# Mutating a minibinder against a Streptococcus YhcH/YjgK/YiaL family protein

Target, a YhcH/YjgK/YiaL family protein from Streptococcus: MIYDRIDQALRYKGLDPNLDMALERLAEGGFDQLVAGRHDCQGDQVFFFLQDNQLALESSPIFEYHKRYADLHVILEGSEKISYSSEEALDPTFKEEGDIGFTVVEDRVDFILNGHHFLLCFPQELHQPNQFMGQGQEVKKLVFKILMK

Starting binder: QKVIEIDLNSEFKSVVLIPFIDADFILKLVKGMSPEDASIFLSNIIQQYLMFRGYDVGSKRARAEIDLEKGRLRIYV

Backbone model:
């Protein structure tokens, strides 16, 4: 997991070629001209969602993870709480078609995203996005999907 | 706008309508959530799935409404 300022994002180039592409696209900007939906940087290898989301009012013990893709979270408008857990991701009902599974966790670290920071979650890393943090229930956000295997 | 209605008590619910989520698992995931938070949770997962698969969600946002007392899930696409 990486939590840092968006203006420092290019420091993390060199870890993975698809991550490099996502970090460069993020640094390029120009998201306010895009419509909601999926936008490809390179087919299914690197793409992002531009979303208008509702935030859940209460946190839960249910965290999600992916096996193939990393998630890069960036807030464009509003504020969102995203939680991370270092616990083991284990879901016997994991769905390969959606690259998603869920695990109930006890240990968590909360991060606030408000347009100055990003949160990058690698494959197998448990996270809970879309949480209310007292500033409004609506956000506009980017979620990059970065194929890492 | 299409509406897909799922009987959460049906043994065939996972085979036909939600290939990316086990329906029994949905019930366990949303247990203890408010109906509003459960619907937000499911809506975000369904929207992410549709975009992940490359389906066009346009200006209409895919959403879910769950009624655990009636055992009913409605998906709007």
């Amino acid at each position: 997991m990486i939590y840092d300022r968006i203006d420092q994002a290019l420091r993390y180039k060199g870890l993975d070629p698809n991550l490099d592409m996502a970090l460069e696209r993020l640094a390029e900007g120009g998201f306010d001209q895009l419509v909601a939906g999926r936008h490809d940087c390179q087919g299914d290898q690197v793409f992002f969602f531009l979303q208008d989301n509702q935030l859940a009012l209460e946190s839960s013990p249910i965290f999600e993870y992916h096996k193939r893709y990393a998630d890069l979270h960036v807030i464009l408008e509003g504020s969102e709480k995203i939680s991370y857990s270092s616990e083991e991701a284990l879901d016997p009902t994991f769905k390969e078609e959606g690259d998603i599974g869920f695990t109930v966790v006890e240990d968590r670290v909360d991060f606030i995203l408000n347009g100055h920071h990003f949160l990058l979650c690698f494959p197998q890393e448990l996270h809970q996005p879309n949480q209310f943090m007292g500033q409004g229930q609506e956000v506009k956000k980017l979620v990059f999907k970065i194929l890492m295997k | 706008q299409k509406v897909i209605e799922i009987d959460l008590n049906s043994e065939f619910k996972s085979v036909v309508l939600i290939p990316f989520i086990d329906a029994d698992f949905i019930l366990k995931l949303v247990k203890g959530m408010s109906p509003e938070d459960a619907s937000i949770f499911l809506s975000n997962i369904i929207q992410q799935y549709l975009m992940f698969r490359g389906y066009d969600v346009g200006s209409k946002r895919a959403r879910a409404e769950i009624d655990l007392e009636k055992g009913r899930l409605r998906i709007y696409v």

All structures and binding effects described here are computed predictions, not measurements.

## V15L, M51L and G54K

Problem: Binder Val15 has no steady target contact. Met51 lies against the target's Gly37, Phe49 and Gln51, its backbone hydrogen-bonding to Arg38, which binder Gly54 only grazes. What do these mutations do together?

Solution: The mutant ranks higher than the start and becomes the baseline. Leu15 stays off the target, while Leu51 keeps methionine's contacts and also packs against Arg38. Lys54 forms salt bridges with target Asp40 and Asp44, which may outweigh its nearness to the positive Arg38, though no mutation's share is isolated.

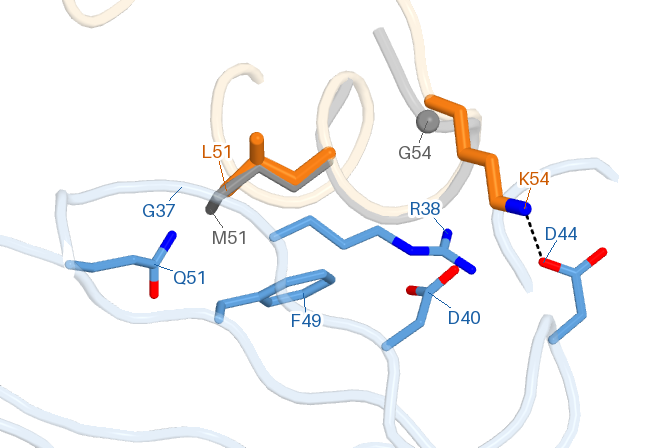
M51L and G54K near target Arg38, Asp40, Asp44 and Phe49, with old side chains gray, new ones orange and target residues blue. Here and below, any dashes link polar atoms that lie close in one sampled model; the discussion ignores those that don't recur across predictions.

## F25L, Y49V and K54E

Problem: Binder Phe25 rests on target Lys95 and Phe102, Tyr49 on Glu97 and Gly98, and Lys54 pairs with Asp40 and Asp44. How does replacing all three fare?

Solution: It ranks far lower, with no reliable pose, and the baseline stands. Removing two aromatic rings and placing a negative charge near aspartates could each contribute.

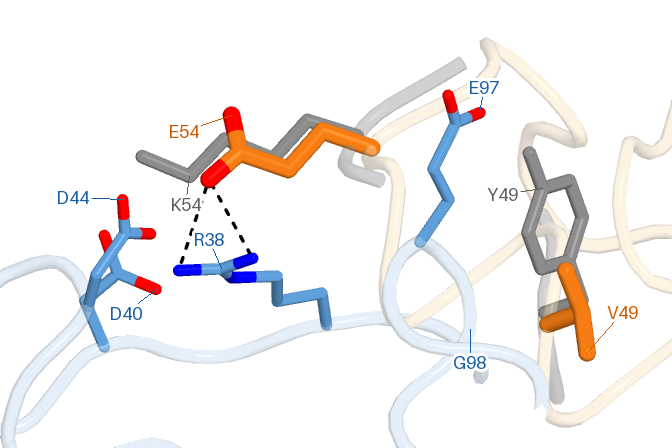
K54E and Y49V with target Arg38, Asp40, Asp44, Glu97 and Gly98.

## E36R

Problem: Glu36, in the binder's second helix, makes no lasting contact with the target. What happens with arginine there?

Solution: A stronger binder is expected, and E36R joins the baseline. Arg36 hydrogen-bonds to target Gln137 and the Leu55 backbone, and lies against Leu57. Its reach and hydrogen-bond donors probably suit this loop, as may its charge, given the target's nearby Glu58.

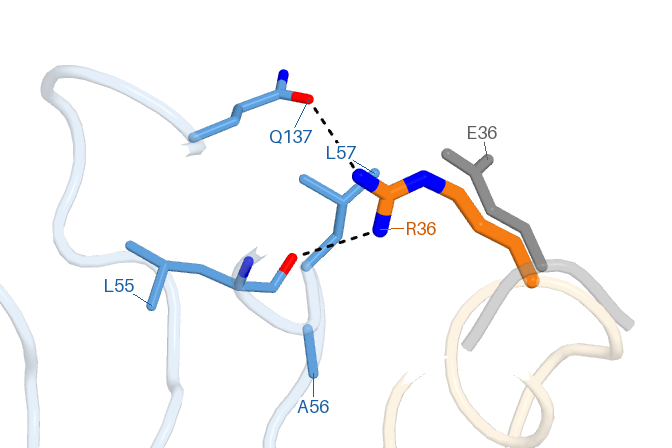
E36R beside target Leu55, Ala56, Leu57 and Gln137.

## Q47R

Problem: Binder Gln47, in the same helix, just brushes target Gln51. How does arginine compare?

Solution: The mutant ranks far lower and is dropped. Arg47 gains a hydrogen bond to target Asn53, while binder Gln48 loses its packing on Gln51 and Leu51 its packing on Arg38. The longer side chain may unsettle its neighbors, but the contacts do not explain so large a fall.

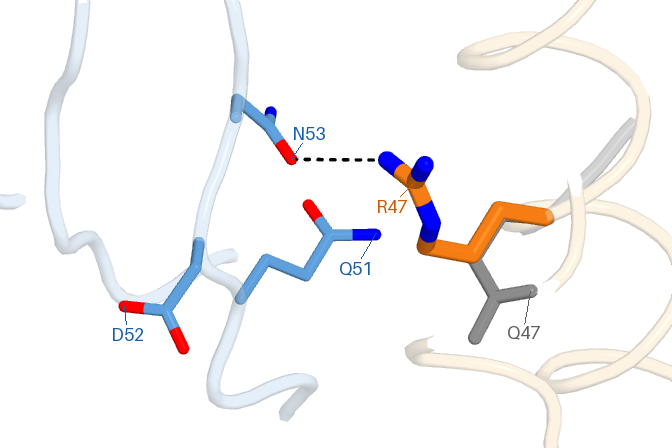
Q47R with target Gln51, Asp52 and Asn53.

## F20Q

Problem: Phe20, in a binder loop, sits against target Lys95 and Ile100. What is the effect of glutamine?

Solution: This is expected to be a weaker binder, so Phe20 stays. Gln20 still touches Lys95 and adds a backbone hydrogen bond to it, but no longer meets Ile100. A large nonpolar ring probably covers this patch better than an amide.

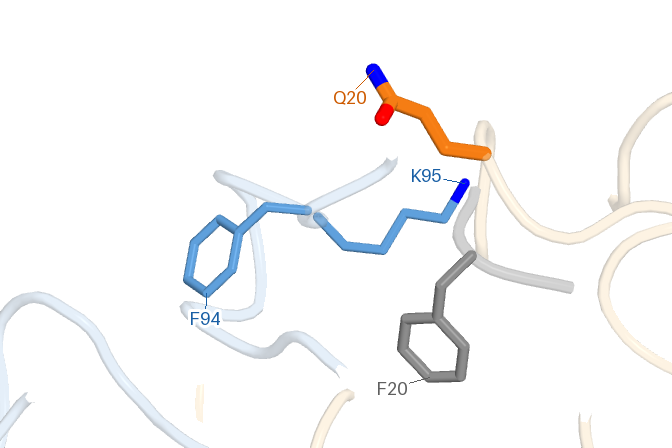
F20Q near target Phe94 and Lys95, with the old binder laid onto the new pose.

## F41Y, Y49F and K54Q

Problem: Binder Phe41 packs against target Phe102, Tyr49 against Gly98, and Lys54 lies along Arg38 while pairing with Asp44. Where does this combination rank?

Solution: Far lower, and the baseline is unchanged. The pose shifts, leaving Tyr41 only skimming target Ile62 and Glu64. Phe49 contacts Glu97 and Gly98, and Gln54 keeps Arg38 but cannot form the salt bridge. Lost aromatic packing and lost charge pairing are both plausible causes.

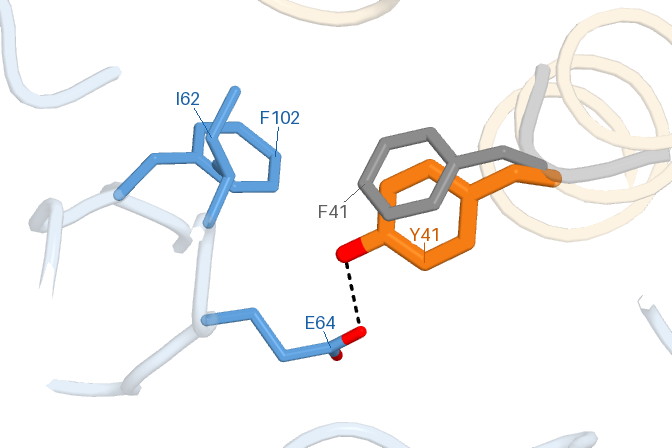
F41Y with target Ile62, Glu64 and Phe102.

## R36Y

Problem: Binder Arg36 touches target Leu57 and hydrogen-bonds to Gln137 and the Leu55 backbone. What does tyrosine do in its place?

Solution: The mutant ranks lower, and arginine is retained. Tyr36 keeps the Leu57 contact but makes neither hydrogen bond. As with the original glutamate, this suggests that arginine's polar, positive tip is the useful feature.

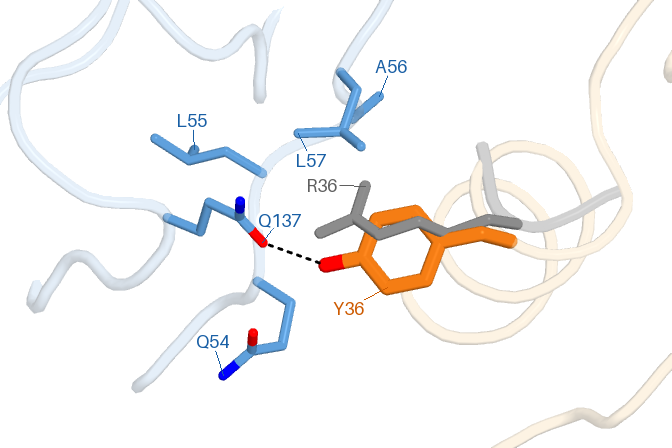
R36Y near target Leu55, Leu57 and Gln137.

## M33Q

Problem: Met33, in the loop between the binder's helices, leans on target Ser60 and Ile62. How does glutamine fare?

Solution: It ranks higher, and M33Q is carried forward. Gln33 hydrogen-bonds to the backbone of target Glu58 and packs against Ser59 and Ser60. An amide likely suits this polar loop better than methionine. Other contacts rearrange: binder Leu29 reaches Ile62, Phe20 trades Ile100 for Phe102, and Arg36 releases Leu55 and Leu57.

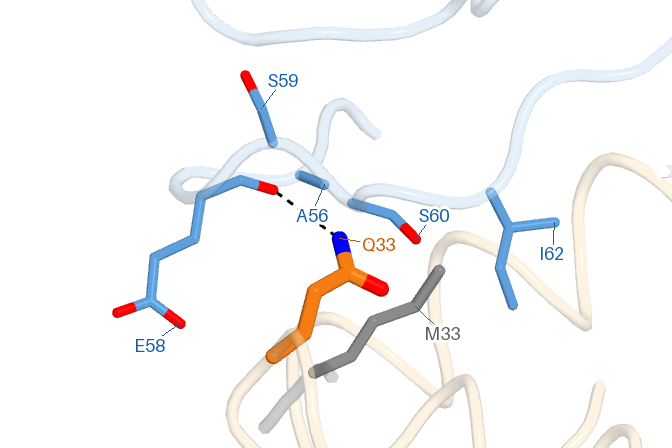
M33Q beside target Glu58, Ser59, Ser60 and Ile62.

## F25I

Problem: Phe25, in the binder's first helix, packs against target Phe102. What follows from isoleucine there?

Solution: A much weaker binder is expected, and the mutation is discarded. No dependable pose emerges. Isoleucine is hydrophobic but smaller and branched near the backbone, so it may be a poor substitute for a flat ring, either against Phe102 or within the binder.

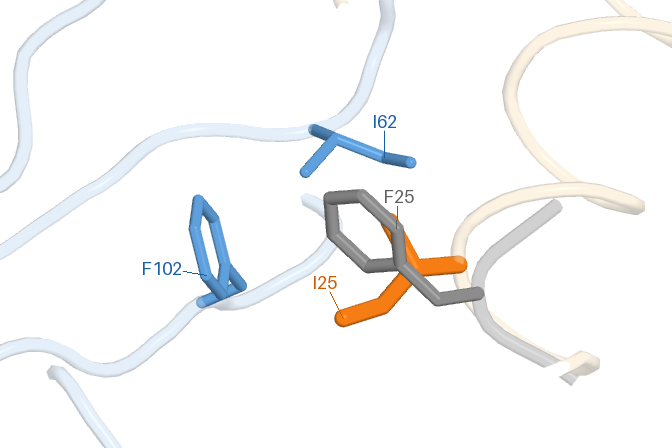
F25I near target Ile62 and Phe102, with the mutant laid onto the baseline's pose.

## I46L

Problem: Binder Ile46 is in the second helix but has no steady target contact. Does leucine change anything?

Solution: The ranking falls, so Ile46 remains. Leu46 does not engage the target either, yet contacts change elsewhere, including the loss of binder Pro19 on Lys95 and Phe20 on Phe102. Altered packing inside the binder is a possible cause.

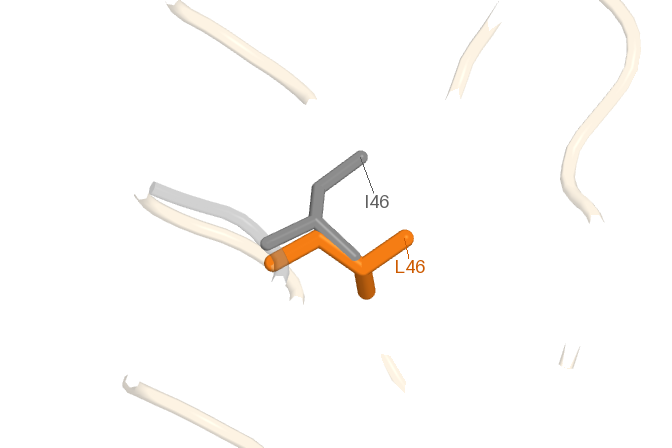
I46L, with no target residue close enough to draw.

## F25W, G32M and K54E

Problem: Binder Phe25 contacts target Phe102, Gly32 grazes Ser59 and Pro61, and Lys54 meets Arg38 and Asp44. How do these three replacements compare with the baseline?

Solution: They rank far lower and are not kept. The binder adopts a different pose, with Trp25 on target Lys95, Ile100 and Phe102, and Met32 on Phe102 and Val104. Glu54 has no steady contact. Added bulk or the reversed charge may displace the binder, but their effects cannot be separated.

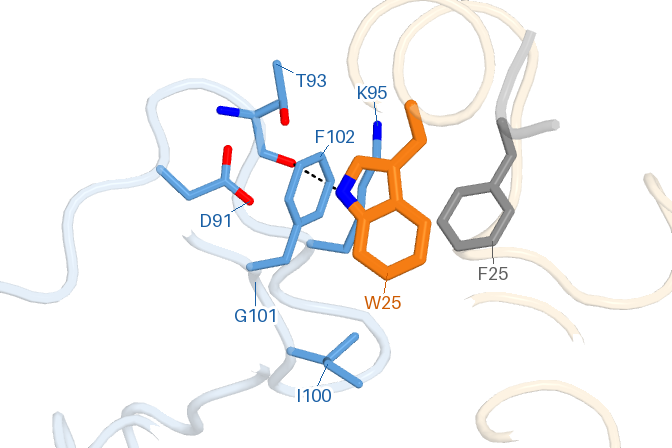
F25W with target Lys95, Ile100 and Phe102, the old binder laid onto the new pose.

## I26V

Problem: Ile26, in the binder's first helix, has no consistent target contact. What does trimming it to valine do?

Solution: The mutant is expected to bind more weakly, and the baseline holds. Val26 also stays off the target, but binder Gln33 loses its hydrogen bond to Glu58, and Tyr49 leaves Ile100. The missing carbon may loosen the fold that positions them.

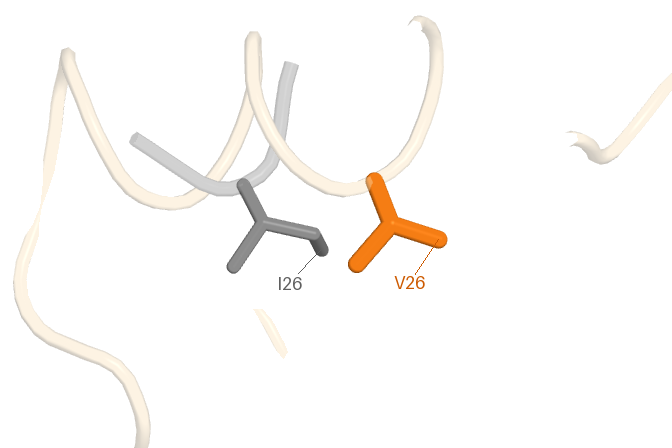
I26V, with no target residue near enough to show.

## F25I, Y49Q and R53K

Problem: Binder Phe25 touches target Phe102, and Tyr49 covers Gly98 and Ile100. Arg53 lies against Glu97 and hydrogen-bonds to its backbone. What is the combined effect?

Solution: The mutant ranks far lower and is set aside. Ile25 still reaches Phe102, and Gln49 keeps tyrosine's partners while hydrogen-bonding to the Gly98 backbone. Lys53 hardly meets Glu97. F25I alone already causes a large drop, so this says little about the other mutations.

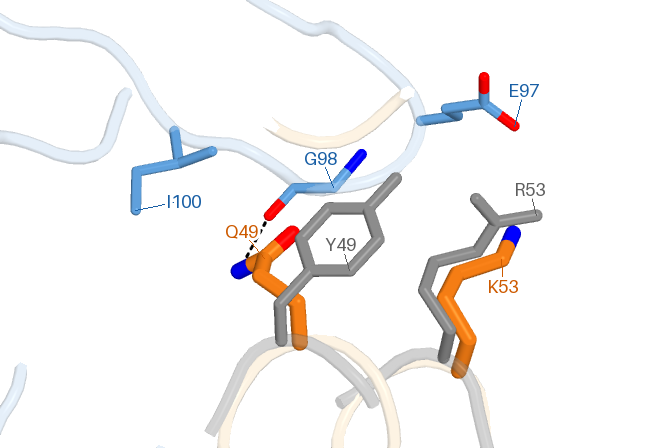
Y49Q and R53K beside target Glu97, Gly98 and Ile100.

## F20G

Problem: Binder Phe20 now rests on target Lys95 and Phe102. What happens when its side chain is removed?

Solution: The mutant ranks lower, leaving Phe20 in place. Gly20 only brushes Lys95, and binder Pro19 loses that contact too. Together with F20Q, this suggests that the ring supplies useful nonpolar packing. Glycine may also make the loop more flexible.

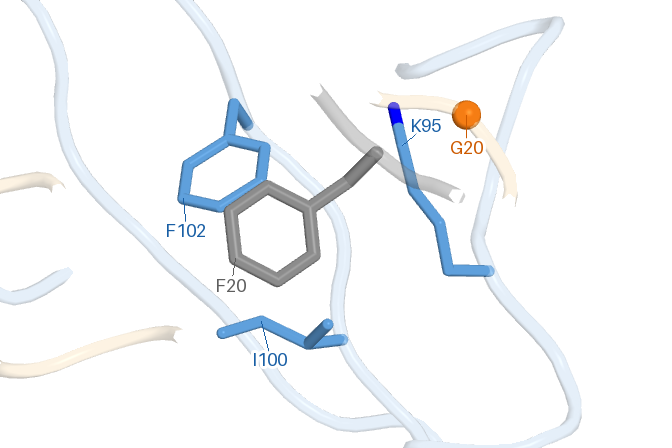
F20G near target Lys95, Ile100 and Phe102.

## D37R, Q48L and F52E

Problem: Binder Asp37 lies along target Ala56, Leu57 and the like-charged Glu58, hydrogen-bonding to the backbones of the latter two. Gln48 touches Phe49. Binder Phe52 nestles among target Phe47, Phe49, Tyr69, Gly98, Asp99 and Lys145, with a backbone hydrogen bond to Arg38. How does changing all three fare?

Solution: Much weaker binding is predicted, with no convincing pose, so none is adopted. Glu52 would put a charge in a partly aromatic pocket, and Arg37 could not accept backbone hydrogen bonds as aspartate can. Neither is tested alone, nor is Q48L.

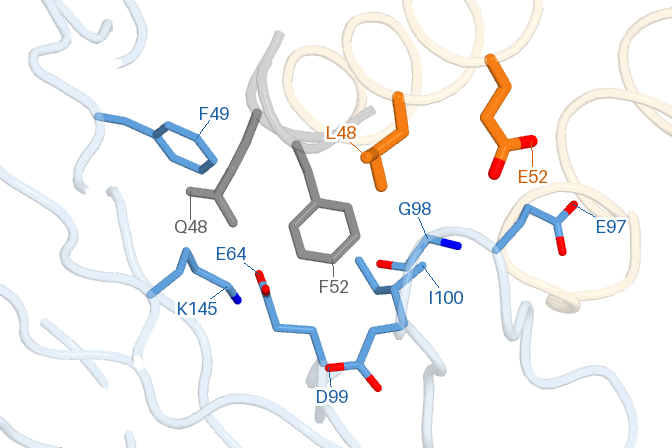
F52E and Q48L near target Phe49, Gly98, Asp99 and Lys145, with the mutant laid onto the baseline's pose.

## I45K

Problem: Binder Ile45 packs against target Ile100 and Phe102. How does lysine do here?

Solution: It ranks lower, and isoleucine stays. Lys45 forms a salt bridge with target Glu64 but gives up both nonpolar partners. The ion pair probably does not repay the lost packing and the cost of partly burying a charge.

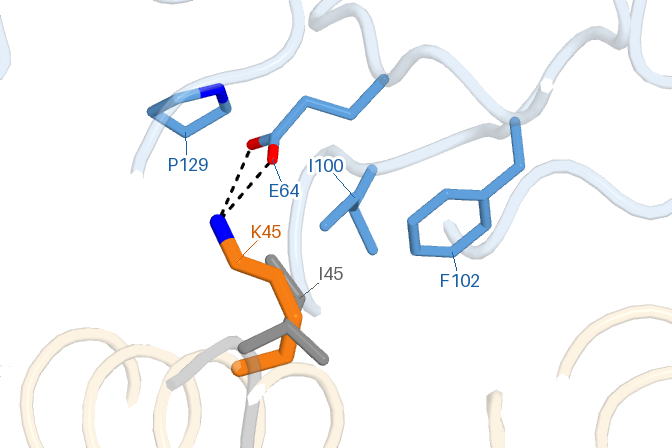
I45K with target Glu64, Ile100 and Phe102.

## Y49Q

Problem: Binder Tyr49 lies over target Gly98 and Ile100. What does glutamine do on its own?

Solution: A weaker binder is expected, and Tyr49 is kept. Gln49 hydrogen-bonds to the Gly98 backbone but loses Ile100, while binder Pro19 and Phe20 lose contacts nearby. Tyrosine's broad ring may cover this surface better, although Y49F is never tested alone.

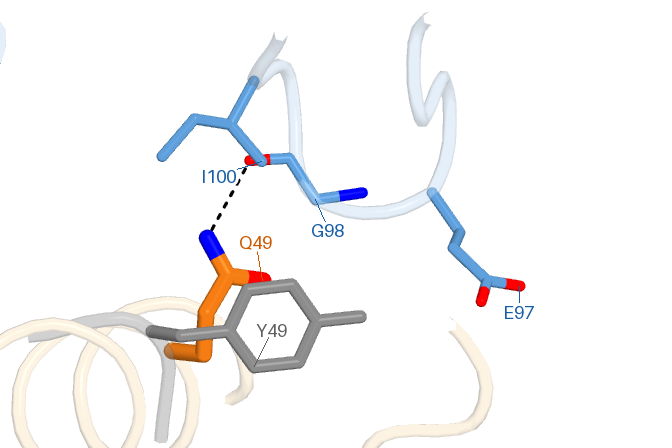
Y49Q beside target Glu97, Gly98 and Ile100.

## The resulting design

The best design overall carries V15L, M33Q, E36R, M51L and G54K. It ranks far higher than the start, and its interface is predicted with confidence.

Final binder: QKVIEIDLNSEFKSLVLIPFIDADFILKLVKGQSPRDASIFLSNIIQQYLLFRKYDVGSKRARAEIDLEKGRLRIYV

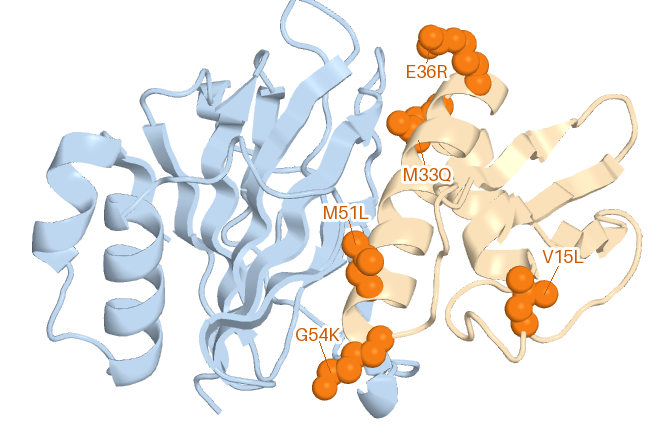
The whole final complex, with the target pale blue, the binder pale orange and side chains that differ from the start as orange spheres.

## What this target wants from a binder

The predictions favor nonpolar cover for the target's Ile100 and Phe102 patch, supplied by binder Phe20, Phe25, Ile45 and Tyr49. Phe25 is especially sensitive, as every mutant replacing it ranks far lower. Binder Phe52 fills the pocket by target Phe47, Phe49 and Tyr69, and binder Phe41 rests by Ile62. Both rings appear worth keeping, though they are changed only in combinations.

Along the target loop from Leu55 to Ser60, the predictions favor hydrogen-bonding side chains: glutamine at binder position 33, the retained Asp37, and arginine at 36, although its contacts do not persist in the final model. A positive residue at binder position 54 appears to suit target Asp44, again on evidence from combined mutations.

The predictions disfavor trading nonpolar packing for a lone hydrogen bond or salt bridge, and placing arginine at binder position 47. They also favor leaving binder Ile26 and Ile46 alone, since even conservative changes there rank lower without steadily touching the target.